# A nanobody against the C-deglycosylation enzyme beta subunit

A tryptophan in a surface loop was the landmark of this site on the target, the beta subunit of a C-deglycosylation enzyme from Actinomycetes. All structures and outcomes here were computed, with no affinity measurements behind them.

Target sequence: MFRERIIVDDSLAVTPDGYELAVRLPWYRALPVSAIEQLEVTLDGARAPDDAITFEVNGRARTLAEARGDWDDVWYVLDDALVRVAAPAPGPAGGTHELQVVLGVRIPYLPVAGKPLLMTERCTKTMPAKETAA

Starting nanobody: EVQLVESGGGLVQTGDSLRLSCAASGSIDGFFMTAWFRQAPGKQRELVARVFNDGVPQYADFAKVRFTISRDTAKQTVYLQMSSLRPEDTAVYYCAVRTEFRAYWGQGTQVTVSS

Backbone model:
Amino acid sequence: MFRERIIVDDSLAVTPDGYELAVRLPWYRALPVSAIEQLEVTLDGARAPDDAITFEVNGRARTLAEARGDWDDVWYVLDDALVRVAAPAPGPAGGTHELQVVLGVRIPYLPVAGKPLLMTERCTKTMPAKETAA
Amino acid sequence: EVQLVESGGGLVQTGDSLRLSCAASGSIDGFFMTAWFRQAPGKQRELVARVFNDGVPQYADFAKVRFTISRDTAKQTVYLQMSSLRPEDTAVYYCAVRTEFRAYWGQGTQVTVSS
Repeated sequence: MFRERIIVDDSLAVTPDGYELAVRLPWYRALPVSAIEQLEVTLDGARAPDDAITFEVNGRARTLAEARGDWDDVWYVLDDALVRVAAPAPGPAGGTHELQVVLGVRIPYLPVAGKPLLMTERCTKTMPAKETAA
Repeated sequence: EVQLVESGGGLVQTGDSLRLSCAASGSIDGFFMTAWFRQAPGKQRELVARVFNDGVPQYADFAKVRFTISRDTAKQTVYLQMSSLRPEDTAVYYCAVRTEFRAYWGQGTQVTVSS
């Protein structure tokens, strides 16, 4: 049931450059930010380009490519990551939309065949889009 | 506690090769990740290469062809083999390791590549 935690309910919001949502780590322990291998966001069947996605934890926004070298930072399980997508926004606020997130993370203490487990989880939820404050 | 000491830096000419070494101290088995970073004057530190404990390395684009990261876990040593060096590779090179809870950094070794 951890995958259901990935998308924070009712977090989809329209932004000036696209949209945002909140994402949680689907695990029971904190993990290094550099352990994130994959973050995909799909809105109403339209998959966002990887370079259009940033995520923010601990007050610092980064792309996934930047996260690979983010050696000191940690994503805590109780912290929402703010995920921003620079892509066509959903329609007017108040409509219902389908979000899908795929999150792949390495689990350092669960080796499979001599390497850290890559946990890849998918979450799909429907929710209204709301406006963010300017 | 992990201490990391880099060695093997120096002044070389364009086209030369260097091998950097990083000796890890302490009793850490199976680092989650090990890496090399570099920092040129006035620039942010950037990842050169990293490897999970499975031995499959990942490289920055500038390093993919010319640099090789490797590990000797029995000796707790990390290596960076650099070839076809260019003036743009001039930087302090840092060894780094990551456990699930902590990051450890070496003090750095200077690499200077002249024309």

Numbering is sequential along each chain, not by an antibody scheme, and residues belong to the binder unless marked as the target's. Initially, target W71 lay among M33, A35, F37, A96, R98, A103 and W105. Each trial modified the template, the best design up to that point.

## Trial 1: V56T + T99S

V56 in CDR2 had no steady partner, and T99 in CDR3 grazed target P32. Predicted affinity rose, and the variant became the template. S99 stayed peripheral, while T56 and F52 met target K115, N53 reached target G114, and R45 formed a salt bridge with target D72. A better-seated CDR2 may explain the gain, although neither replacement was tested alone.

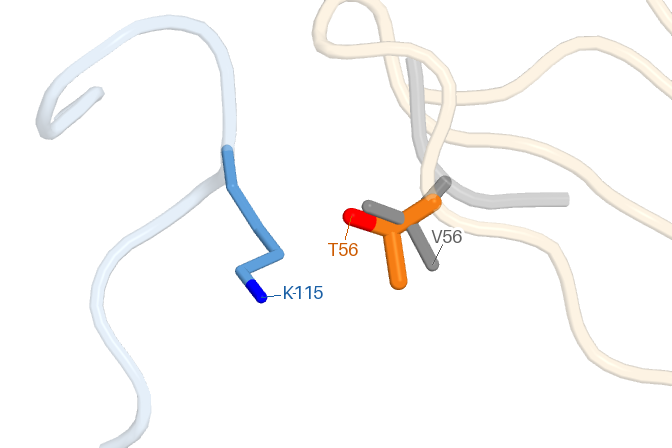
V56T beside target K115, with the old side chain gray, the new one orange and target residues blue. Each close-up shows one of several predicted models, with close polar atoms joined by dashes; the text follows the consensus of the predictions, so the two can differ.

## Trial 2: G30R + T34S

In CDR1, G30 made no lasting contact and T34 skimmed target W71. The pair ranked better and was carried forward. R30 and S34 were just as uninvolved, but R50 gained contact with target W71 and D54 lost a salt bridge to target K115. These shifts did not clearly explain the improvement.

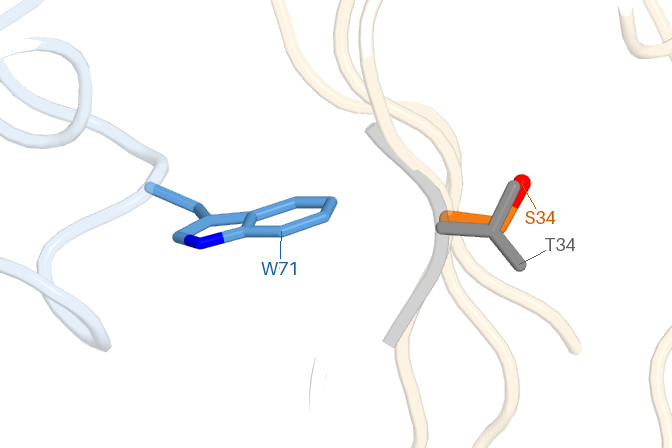
T34S near target W71.

## Trial 3: F52R + R98F

F52 in CDR2 lay against target R106, K115 and P116. R98 in CDR3 contacted target P32 and W71, hydrogen-bonding to the latter's backbone. Predicted affinity fell sharply, and no reliable pose emerged. Arginine beside two target cations was plausibly repelled, and phenylalanine's side chain could not supply the hydrogen bond.

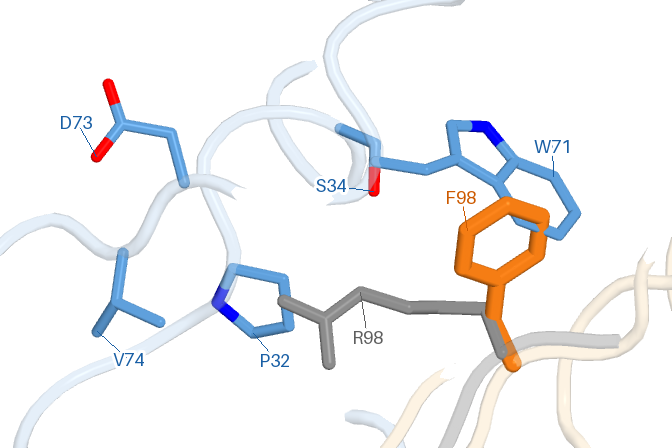
R98F laid onto the template's pose, with target P32 and W71.

## Trial 4: R50H + F52R

R50 in CDR2 formed a salt bridge with target E37 and hydrogen bonds to the target backbone at S34 and R68; F52 covered target R106, K115 and P116. The variant ranked far worse and could not be placed confidently. Short, mostly neutral histidine probably could not maintain the bridge, and R52 again risked repulsion.

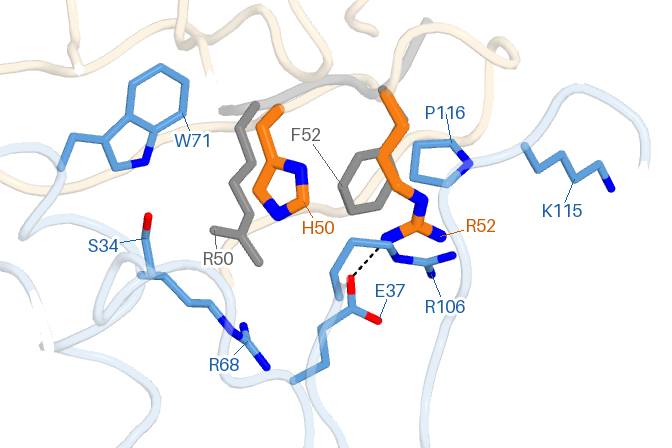
R50H and F52R with target E37, R68, R106 and K115.

## Trial 5: A35L + F101P

A35 in CDR1 touched target W71, whereas F101 in CDR3 had no steady contact. The pair was predicted to be severely damaging, and the pose was uncertain. Leucine may have crowded the tryptophan, or proline may have distorted CDR3.

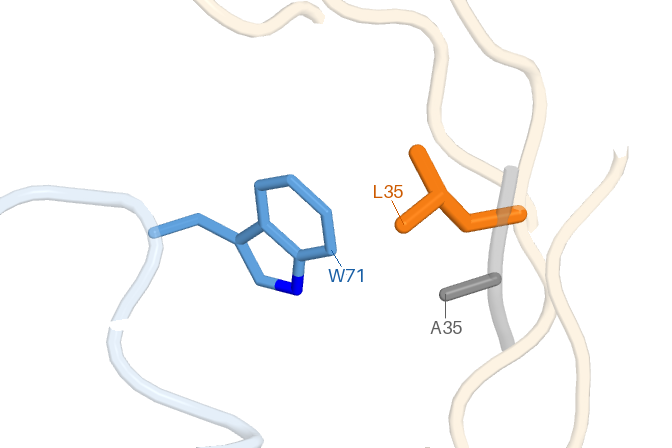
A35L beside target W71.

## Trial 6: S34F + V97T

Both S34 and the CDR3 residue V97 only brushed target W71. Predicted affinity was much lower. The new residues remained marginal, yet F32 lost target P32, M33 lost target S34, and R50 lost its hydrogen bond to target R68. This suggested an indirect disturbance of the loops' support.

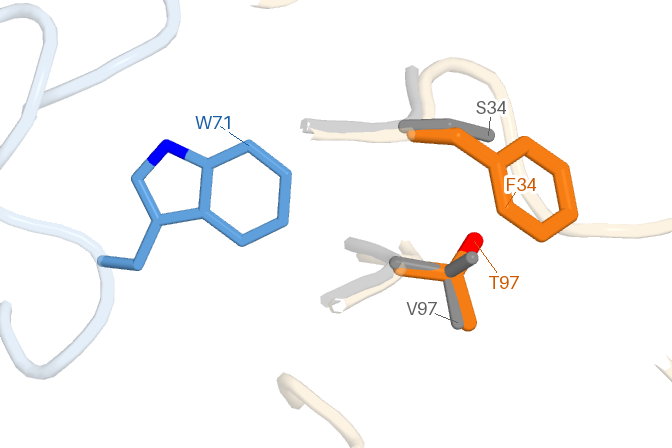
S34F and V97T near target W71.

## Trial 7: M33Q + A103P

M33 in CDR1 rested on target S34 and W71, and A103 in CDR3 touched the same tryptophan. The variant was predicted to bind more weakly. Both positions kept the tryptophan contact and Q33 hydrogen-bonded to target S34, but R50's salt bridge disappeared, as did F32's contact with target P116. The gains, including a bridge from D54 to target R106, apparently did not compensate.

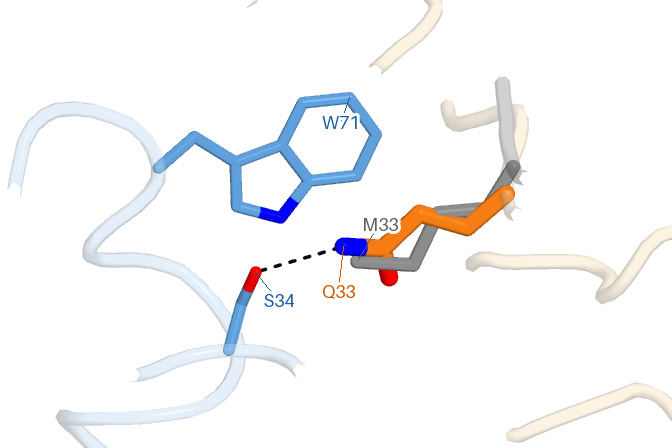
M33Q with target S34 and W71.

## Trial 8: R50E + R98I

R50 paired with target E37, while R98 hydrogen-bonded to the backbone of target W71. Predicted affinity dropped steeply, leaving no dependable pose. Glutamate probably set like charges together, and isoleucine offered no side-chain donor for the backbone.

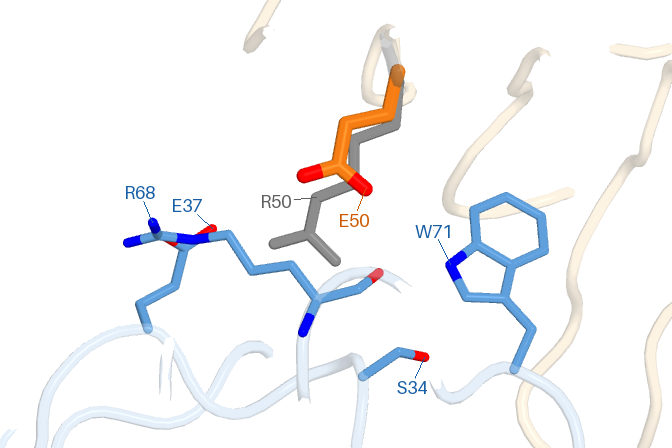
R50E laid onto the template's pose, with target S34, E37, R68 and W71.

## Trial 9: S34V + A35F

S34 lay at the fringe of target W71, and A35 directly against it. This design ranked far worse, with no trustworthy model of its contacts. As with leucine earlier, a large residue at position 35 may have taken the space the indole ring needed.

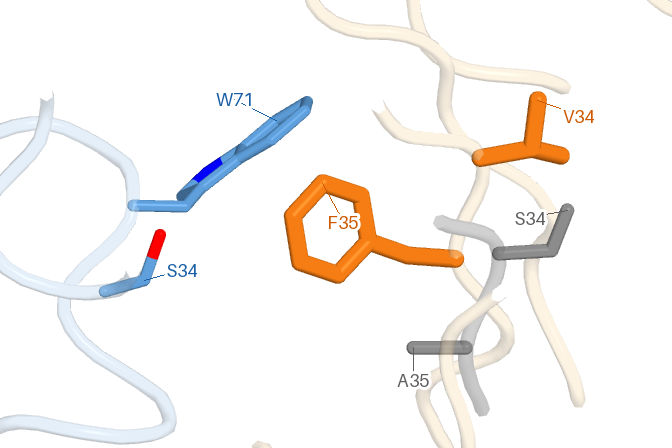
Binder replacements S34V and A35F with target S34 and W71.

## Trial 10: N53S + E100L

N53 in CDR2 shared a backbone hydrogen bond with target G114, and E100 in CDR3 leaned on target P108 and Y109. Much weaker binding was predicted. L100 kept both partners and added target P32, whereas S53 lost the hydrogen bond and R50 left target W71. Loosening of CDR2 seemed the likelier cause, though it was not isolated.

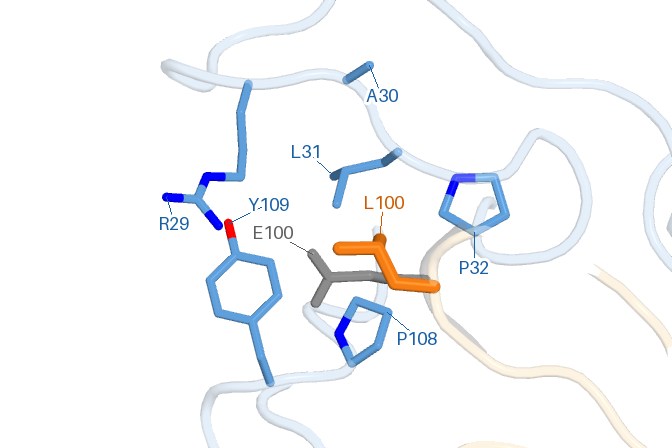
E100L with target P32, P108 and Y109.

## Trial 11: R50K + A96D

R50 engaged target S34, E37, R68 and W71, and A96 in CDR3 also bordered the tryptophan. The replacements were predicted to be highly damaging. The nanobody adopted another pose, in which neither new residue held a steady contact. Aspartate was probably costly to bury beside an indole, and lysine may have lacked arginine's hydrogen-bonding reach.

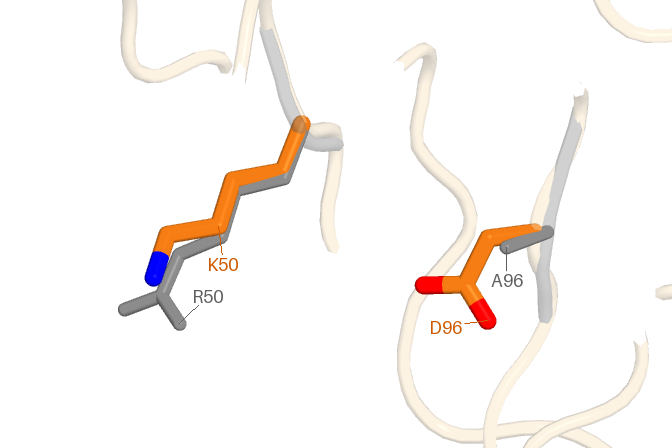
R50K and A96D, with the old binder laid onto the new pose and no target residue near enough to draw.

## Trial 12: F52I + F101V

F52 spanned target R106, K115 and P116, while F101 had no regular partner. Predicted affinity fell. V101 remained unengaged, I52 retained only target R106, and N53 and D54 lost their backbone bonds to target G114. The broad aromatic ring may have helped hold the two loops together.

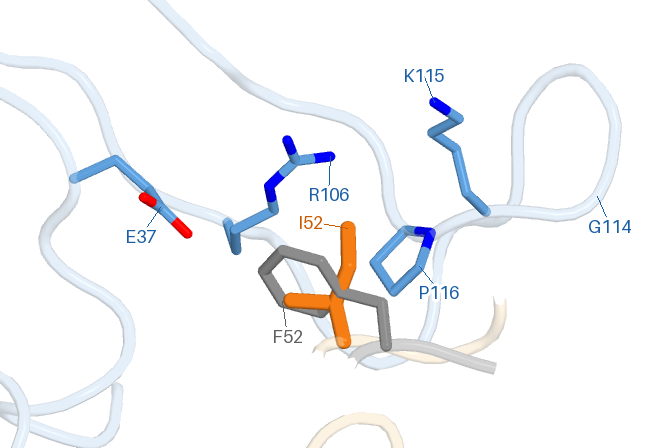
F52I with target R106, G114, K115 and P116.

## Trial 13: F52L + Q58P

Within CDR2, F52 contacted target R106, K115 and P116, and Q58 hydrogen-bonded to target E37. The pair ranked far worse. L52 kept only target R106, and P58 made glancing contacts. Although Y59 reached target E37, R50 lost its salt bridge and M33 lost target S34. Proline may have deformed the strand, compounding the loss of the ring.

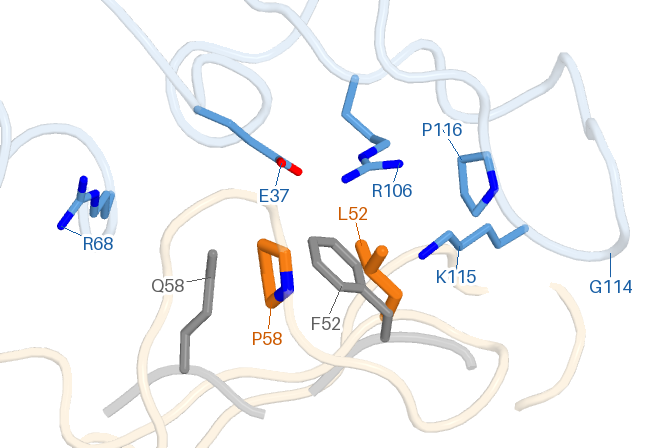
F52L and Q58P with target E37, R106, K115 and P116.

## Trial 14: Q58L + S99D + E100M

Q58 hydrogen-bonded to target E37, S99 grazed target P32, and E100 lay on target P108 and Y109. The variant was predicted to bind more tightly and became the template. L58 settled against target R68, M100 added target R29 to the existing contacts, and D99 had no steady partner. R50 kept its salt bridge but gave up both bonds to the target backbone. Nonpolar packing along the arginine side chains may have outweighed the lost hydrogen bonds, though no single replacement could be credited.

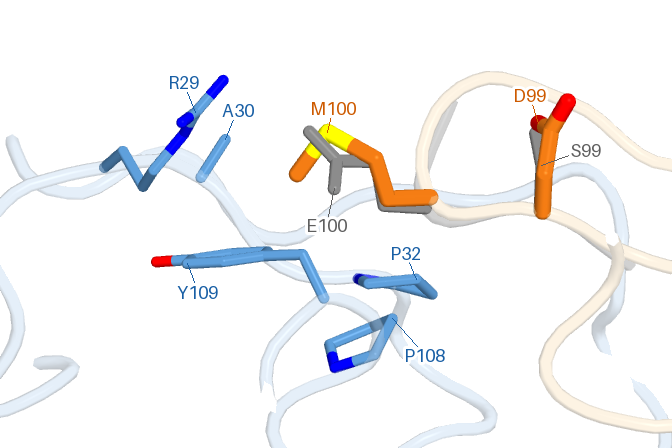
S99D and E100M with target R29, P32, P108 and Y109.

## Trial 15: S34R + R50N + L58I

S34 skirted target W71, R50 paired with target E37, and L58 touched target R68. Predicted affinity was far lower, and the pose was unresolved. Neutral asparagine could not form the salt bridge, and arginine may have been too bulky at position 34.

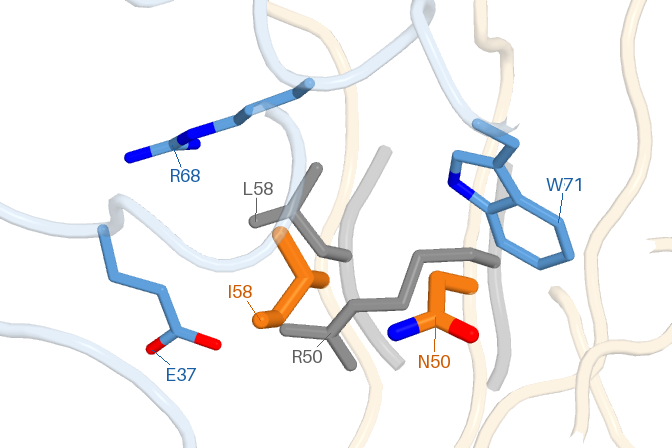
R50N and L58I with target E37, R68 and W71.

## Trial 16: F52G + D54L + L58F

F52 covered target R106, K115 and P116; D54 contacted target G114 and K115; L58 met target R68. The combination ranked far worse and yielded no convincing pose. Removing the ring at position 52 probably left a gap, although the other replacements may have contributed.

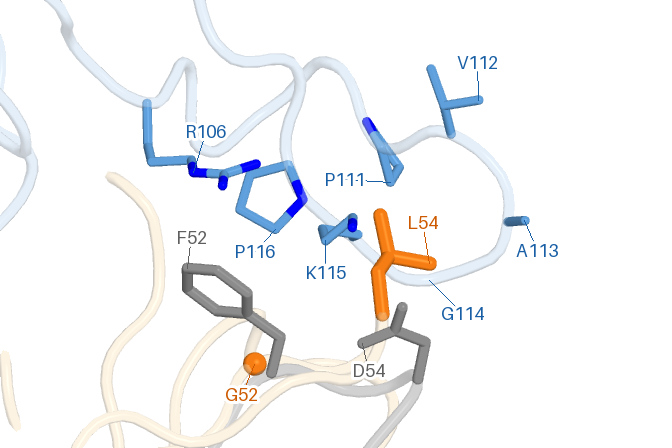
F52G and D54L laid onto the template's pose, with target R106, G114, K115 and P116.

## The resulting design

The template from trial 14 was the best overall. Carrying G30R + T34S + V56T + Q58L + T99D + E100M, it ranked far better than the start and had a confidently predicted interface.

Final nanobody: EVQLVESGGGLVQTGDSLRLSCAASGSIDRFFMSAWFRQAPGKQRELVARVFNDGTPLYADFAKVRFTISRDTAKQTVYLQMSSLRPEDTAVYYCAVRDMFRAYWGQGTQVTVSS

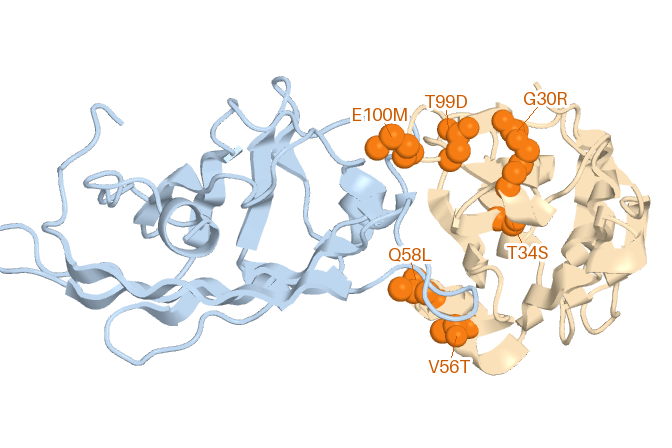
The final complex, with the target pale blue, the binder pale orange and side chains that differ from the start as orange spheres.

## What the predictions favored

The predictions favored a cradle for target W71, with small A35 and A96 leaving room among M33, F37, A103 and W105, and R98 bonding to the target backbone. Around it, R50 and R45 matched the charges of target E37 and D72. Aromatic F52 covered target R106, K115 and P116, beside backbone bonds from N53 and D54 to target G114. At the edges, threonine at 56 and nonpolar side chains at 58 and 100 accompanied gains.

Disfavored designs carried bulk at 34 or 35, charge at 96, new prolines, or replacements of M33, R50, F52, N53 or R98. Because replacements always came in groups, these preferences remain inferences, best supported for keeping arginine at 50 and phenylalanine at 52.